A leucine in a loop, flanked by a glycine and a histidine, marks the site studied here on 6-carboxy-5,6,7,8-tetrahydropterin synthase from Pseudomonadota. The binder is a 120-residue nanobody, and residues are numbered sequentially along each chain, not by an antibody scheme.

Target: MKVFKQFTFDVAHQLPDWPGLHGHSYTAEVWFEGPATDGYVVPESLLSEQVEAVRERLDHSYLNEYIELPTSENIARWIWDQLRPKGPLIRVRVFRGSIGFGVEMDLDDAKAEGRA

Starting nanobody: EVQLVESGGGLVQAGGSLRLSCAASGFTISDYDTTWYRQAPGKEREWVAAIFKGGSIFYADSVKGRFTISRDNSKNTVYLQMNSLKPEDTAVYYCNVNGEDEGGGYVDYWGQGTQVTVSS

In silico complex, binder last:
Amino acid sequence: MKVFKQFTFDVAHQLPDWPGLHGHSYTAEVWFEGPATDGYVVPESLLSEQVEAVRERLDHSYLNEYIELPTSENIARWIWDQLRPKGPLIRVRVFRGSIGFGVEMDLDDAKAEGRA
Amino acid sequence: EVQLVESGGGLVQAGGSLRLSCAASGFTISDYDTTWYRQAPGKEREWVAAIFKGGSIFYADSVKGRFTISRDNSKNTVYLQMNSLKPEDTAVYYCNVNGEDEGGGYVDYWGQGTQVTVSS
Repeated sequence: MKVFKQFTFDVAHQLPDWPGLHGHSYTAEVWFEGPATDGYVVPESLLSEQVEAVRERLDHSYLNEYIELPTSENIARWIWDQLRPKGPLIRVRVFRGSIGFGVEMDLDDAKAEGRA
Repeated sequence: EVQLVESGGGLVQAGGSLRLSCAASGFTISDYDTTWYRQAPGKEREWVAAIFKGGSIFYADSVKGRFTISRDNSKNTVYLQMNSLKPEDTAVYYCNVNGEDEGGGYVDYWGQGTQVTVSS
């Protein structure tokens, strides 16, 4: 069984190919998979504490302070690295609904990069 | 004609205040992201405060609690209120407006800069 949490965050960043500081509102999805033991795939504290801590760190932050090249791909990798030790994470999506653009990192992608 | 005009710079004693203005003409400033940068002699240009089209506001750590950015859409102007000024705030301050336009293109407008000098 799979469960997910969706959240939004506003960030500022600088990229080599873009002039100056600019920002976006992103949507992230984080997906977990496992048996629904005792009626839950993951502990409630994973969703209410650990995922929320990730949202709080990202929201209204200057990404370059903690992500060296803060592309959507590297934001997804950073989210993966925060949550993979906390639960059975299988997918991270980071996207901008306003332009229909996003990235998805799944468990196979993470294994290919040594992040599983 | 697109213009960004900074004003409000000057000489001020440490602990004093200045209010910078970035007045836009030829476009609607609230459709884009606005950032104040500064550059001291011999140093790289650095951002200090930003207000984005969605209303989100960001400050560099060196100015948090002392500077306030705001936008007045009726005057098509972004302001930087600088309080508790320090000698290290001495720089030329630049207003930048960037972002995607309605056609999917990209704009990047800069003002000419305004000098802020903070004496001890």

Every structure and outcome below reflects how a prediction model sees the interface, and none is a laboratory measurement. Each step edits the working design, the best nanobody so far, and is compared with it.

Step 1 makes p.Asn98Pro in CDR3, where the asparagine hydrogen-bonds to the backbone of target Leu21. The modelled interface deteriorates. Proline cannot donate a hydrogen bond and constrains the backbone, and either could explain why the variant has no reliable placement.

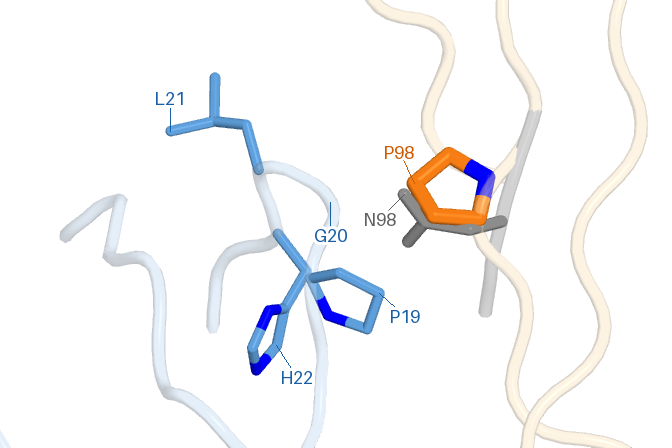
The p.Asn98Pro edit near target Pro19 to His22, with the old side chain gray, the new one orange and target residues blue. Each close-up shows one of several predicted models, with close polar atoms joined by dashes; a bond that most other predictions lack is treated as absent in the text.

Step 2 combines p.Phe52Tyr+p.Tyr106Phe+p.Asp108Gly. In CDR2, Phe52 lies against target Ala12, Leu21, His22 and Gly23; in CDR3, Tyr106 rests on target Trp18 and Pro19, and Asp108 on Pro19. A large deterioration follows, leaving the pose uncertain. One ring gains a hydroxyl, another loses one and a side chain disappears, so the cause cannot be isolated.

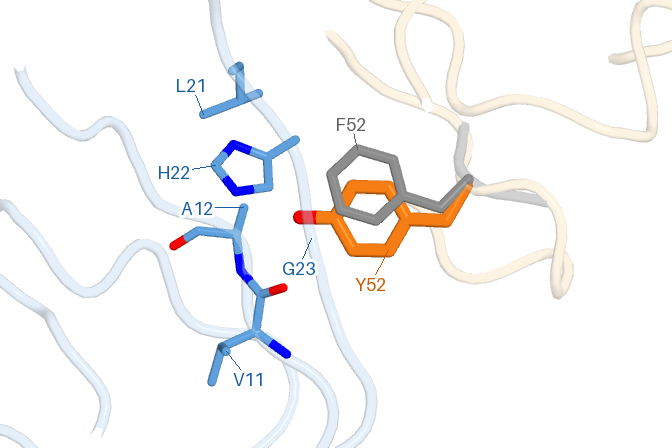
The p.Phe52Tyr edit overlaid on the earlier pose, with target Ala12 and Leu21 to Gly23.

Step 3, p.Thr35Ser, alters a CDR1 residue that packs against target Leu21. The modelled interface deteriorates sharply, and no dependable pose emerges. Serine keeps the hydroxyl but lacks the methyl group, which suggests that threonine's small nonpolar surface matters against the leucine.

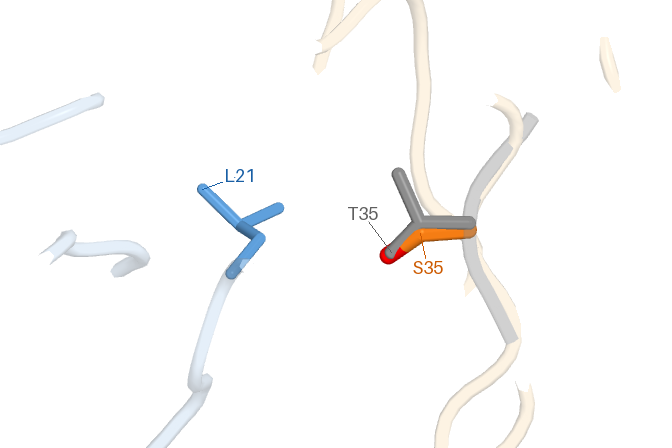
The p.Thr35Ser edit beside target Leu21.

Step 4 introduces p.Ile29Leu+p.Gly54Ser+p.Phe58Met. Ile29 in CDR1 and Gly54 in CDR2 have no persistent target contact, whereas Phe58 in CDR2 covers target Asp10, Val11, Ala12 and His60. The modelled interface deteriorates and the placement becomes doubtful. Loss of the ring is the natural suspect, although this step cannot separate the edits.

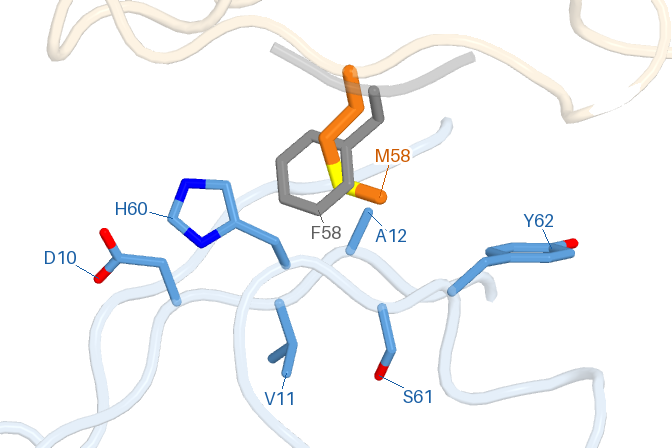
The p.Phe58Met edit with target Asp10 to Ala12 and His60 to Tyr62.

Step 5 is p.Thr35Glu+p.Glu100Asp+p.Asp108Phe. Thr35 touches target Leu21, Glu100 in CDR3 forms a salt bridge with target Arg96, and Asp108 meets target Pro19. Here the modelled interface deteriorates greatly, with no trustworthy pose. A charge beside the leucine, a shorter reach toward the arginine or new bulk by the proline could each contribute.

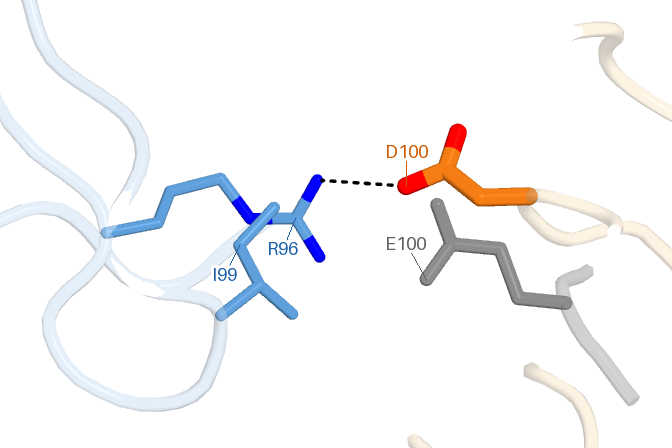
The p.Glu100Asp edit with target Arg96 and Ile99.

Step 6 returns to the threonine against target Leu21 with p.Thr35Asp alone. The deterioration is again large, and the nanobody cannot be placed with confidence. Aspartate is close to threonine in size, but it probably offers the leucine too little nonpolar surface and is costly to bury.

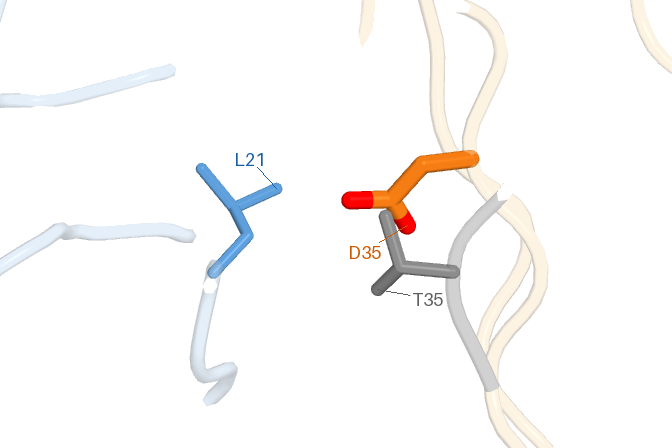
The p.Thr35Asp edit next to target Leu21.

Step 7, p.Lys53Leu, replaces a CDR2 lysine that has no lasting contact with the target. The modelled interface is essentially unchanged, and Lys53 stays. The leucine finds no regular partner either, which probably explains the indifference.

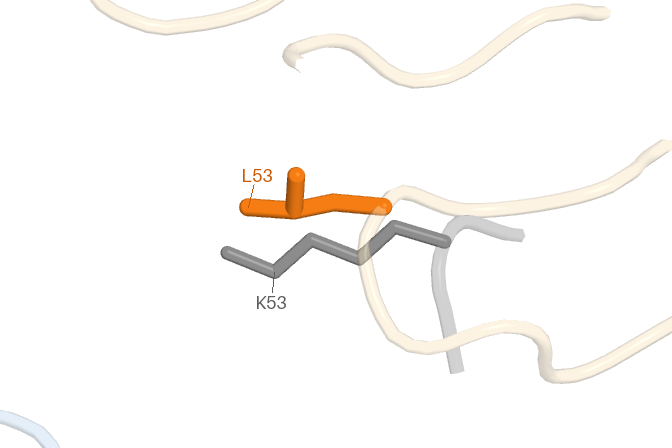
The p.Lys53Leu edit, with no target residue near enough to draw.

Step 8 applies p.Asn98His to the residue that bonds to the backbone of target Leu21. The modelled interface deteriorates, and its geometry is left unresolved. Histidine can donate a hydrogen bond, so its result, taken with proline's, suggests that the size and shape of the asparagine matter too.

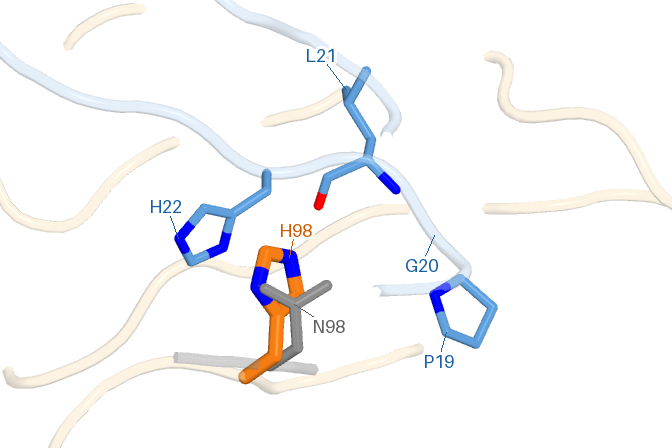
The p.Asn98His edit near target Pro19 to His22.

Step 9 makes p.Phe58Met by itself, replacing the ring over target Asp10 to Ala12 and His60. Once more the modelled interface deteriorates, with no firm pose. This edit is therefore enough to cause a decline like that of step 4, perhaps because a flexible chain covers the patch less well than a flat ring.

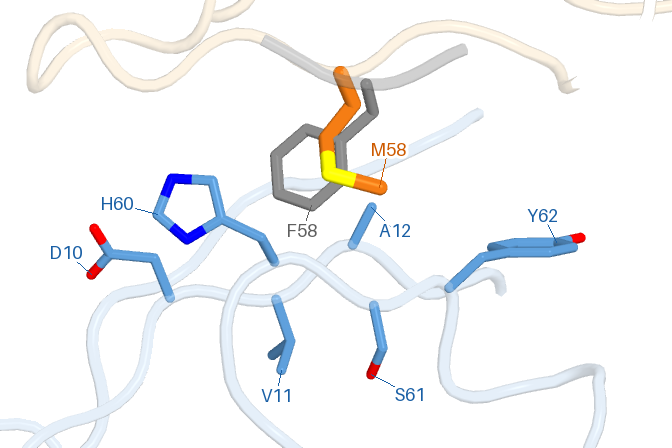
The p.Phe58Met edit facing target Asp10 to Ala12 and His60 to Tyr62.

Step 10, p.Phe52Trp, enlarges the ring against target Ala12 and Leu21 to Gly23. The modelled interface holds about level, so Phe52 remains. Tryptophan preserves that packing and adds a hydrogen bond to the backbone of target Val11. However, binder Asn98 loses its bond to target Leu21 and binder Asp108 leaves target Pro19, which may cancel the gain.

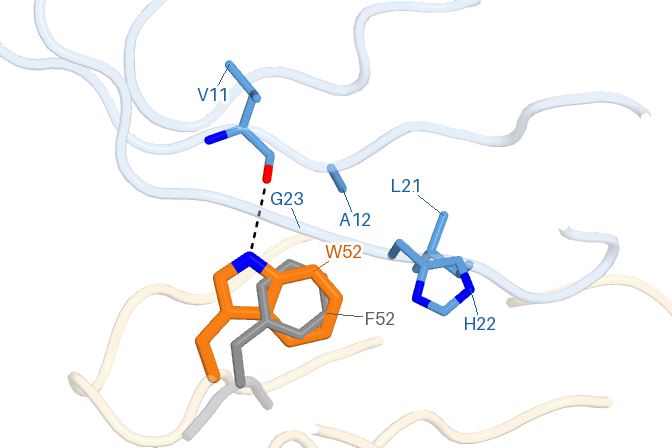
The p.Phe52Trp edit with target Val11, Ala12 and Leu21 to Gly23.

Step 11 brings together p.Thr35Trp+p.Phe52Ala+p.Asn98Tyr. All the original residues touch target Leu21, Thr35 and Phe52 by packing and Asn98 through its backbone. The modelled interface deteriorates severely and yields no credible pose. Crowding at positions 35 and 98 and a gap at 52 are all plausible causes.

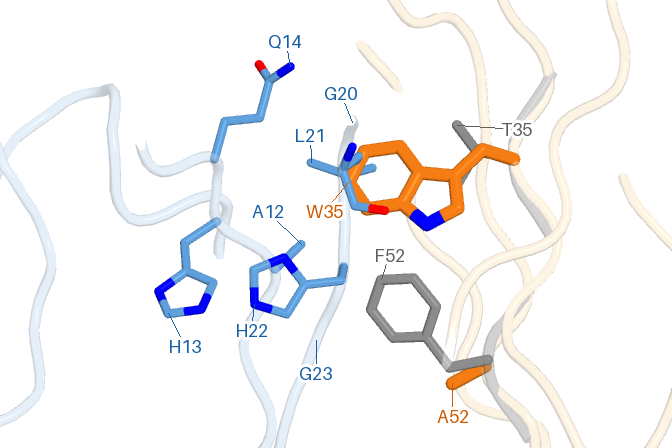
The p.Phe52Ala and p.Thr35Trp edits overlaid on the earlier pose, with target Ala12 to Gln14 and Gly20 to Gly23.

Step 12 is p.Asp33Asn+p.Phe52Ala+p.Asp108Gly. Asp33 in CDR1 hydrogen-bonds to the backbone of target Gly23, Phe52 packs on the same stretch, and Asp108 contacts target Pro19. The result is a steep deterioration, with the placement in doubt. Removing the Phe52 ring, as in step 11, may be responsible, but that edit is not isolated.

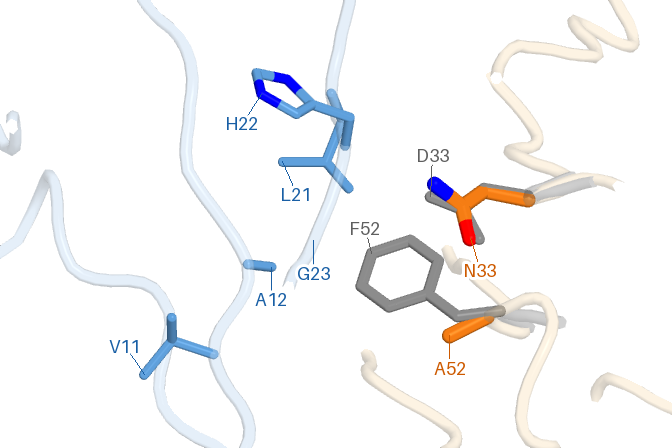
The p.Phe52Ala and p.Asp33Asn edits overlaid on the earlier pose, with target Val11, Ala12 and Leu21 to Gly23.

Step 13, p.Asp108Glu, lengthens the acidic side chain resting on target Pro19. The modelled interface improves, and this variant becomes the working design. Glu108 itself only grazes target Gly20, but binder Asn98 now packs against that glycine and binder Tyr106 hydrogen-bonds to its backbone. Framework Tyr37 of the binder loses its bond to the backbone of target Leu21. The benefit seems indirect, arising from a closer fit of CDR3 around the target loop.

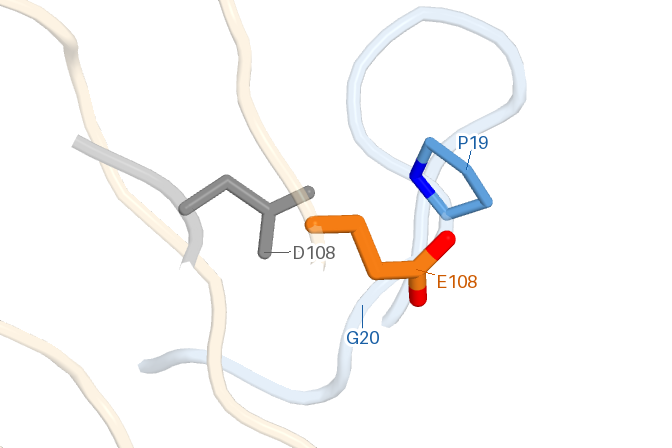
The p.Asp108Glu edit beside target Pro19 and Gly20.

Step 14 adds p.Asp33Asn+p.Lys53Glu+p.Phe58Trp. In the working design, Asp33 now lies against target His22, Lys53 has no regular partner, and Phe58 covers target Asp10 to Ala12 and His60. Together the edits improve the modelled interface, and all are carried forward. Trp58 extends the packing to target Ser61, and the backbone of binder Ile57 gains a hydrogen bond to target His60. Asn33 only brushes target Leu21 and His22, while Glu53 makes no steady contact. A broader ring is an explanation consistent with the methionine result, though no edit can be credited alone.

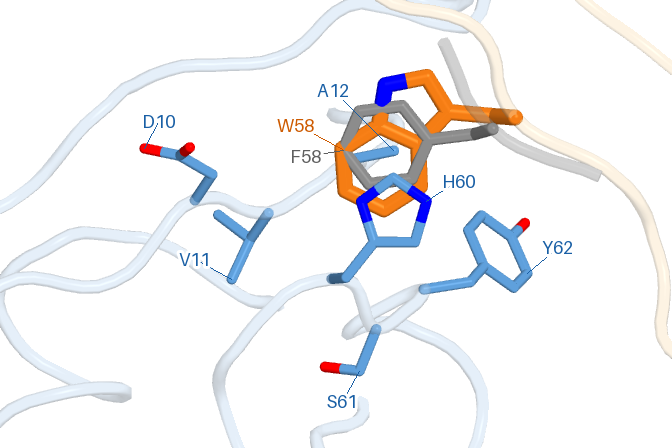
The p.Phe58Trp edit with target Asp10 to Ala12 and His60 to Tyr62.

Step 15 makes p.Glu108Phe, where the glutamate lightly touches target Pro19 and Gly20. The modelled interface deteriorates, and Glu108 is retained. Phenylalanine packs against both target residues, so the contacts do not explain the decline.

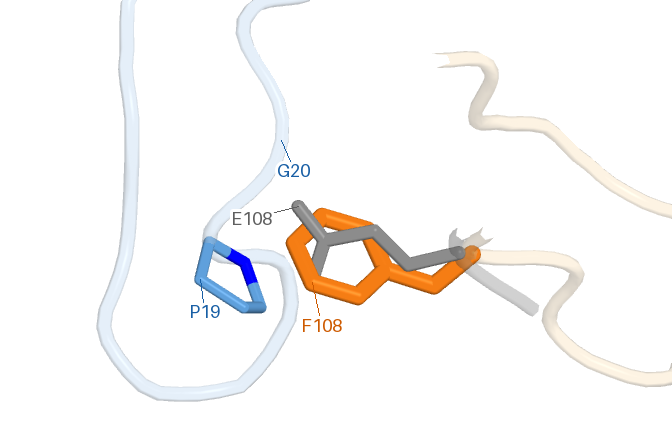
The p.Glu108Phe edit beside target Pro19 and Gly20.

Step 16 combines p.Ala50Val+p.Gly99Asn+p.Tyr106Thr. Ala50 in CDR2 skims target Leu21 and Gly99 in CDR3 skims target Trp18, while Tyr106 packs on target Trp18 and Pro19 and bonds to the Gly20 backbone. The modelled interface deteriorates heavily, and no convincing pose remains. Threonine is probably too short to replace the tyrosine, although added bulk at positions 50 and 99 could also interfere.

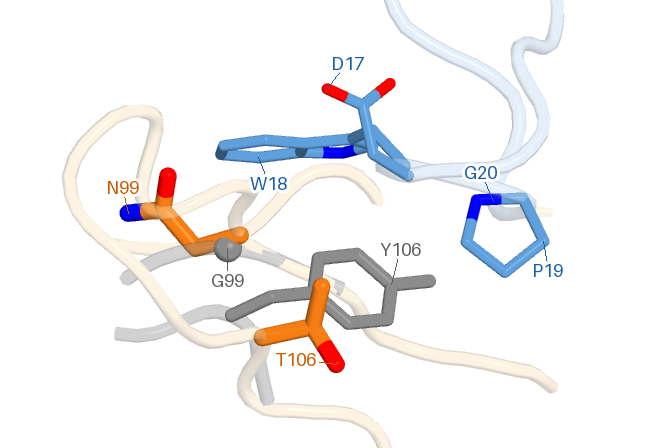
The p.Tyr106Thr and p.Gly99Asn edits overlaid on the earlier pose, with target Asp17 to Gly20.

The best design overall comes from step 14 and carries p.Asp33Asn+p.Lys53Glu+p.Phe58Trp+p.Asp108Glu. Its modelled interface is greatly improved over the start, though predicted with only moderate confidence.

Final nanobody: EVQLVESGGGLVQAGGSLRLSCAASGFTISDYNTTWYRQAPGKEREWVAAIFEGGSIWYADSVKGRFTISRDNSKNTVYLQMNSLKPEDTAVYYCNVNGEDEGGGYVEYWGQGTQVTVSS

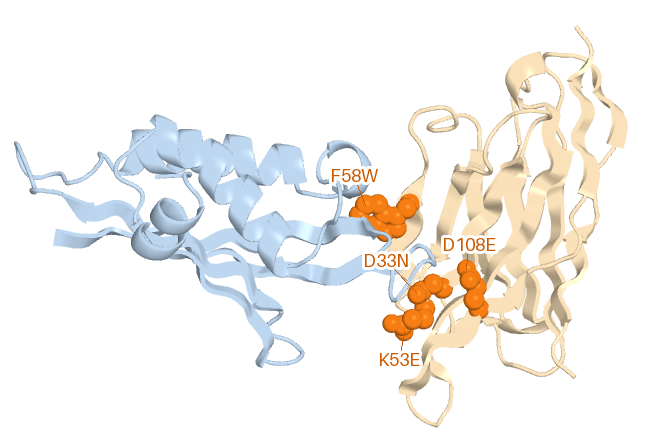
The final complex, with the target pale blue, the binder pale orange and the side chains that differ from the start as orange spheres.

The predictions favor a binder that fits closely around target Leu21. That means threonine at binder position 35, an aromatic ring at 52, where phenylalanine and tryptophan perform similarly, and asparagine at 98, which bonds to target Trp18 and the Leu21 backbone in the final model. Framework Trp47 also packs on target Leu21 and Tyr62, but it is never varied. Binder position 58 appears to need a broad aromatic side chain across target Asp10 to Ala12, His60 and Ser61. Along target Trp18 to Gly20, the best design uses Tyr106 for packing and a backbone hydrogen bond, with glutamate preferred at 108, while position 53 appears tolerant.

The predictions disfavor serine or aspartate at binder position 35, proline or histidine at 98, methionine at 58 and phenylalanine at 108. Removing the rings at 52 or 106 also looks risky, although that evidence comes only from combined edits.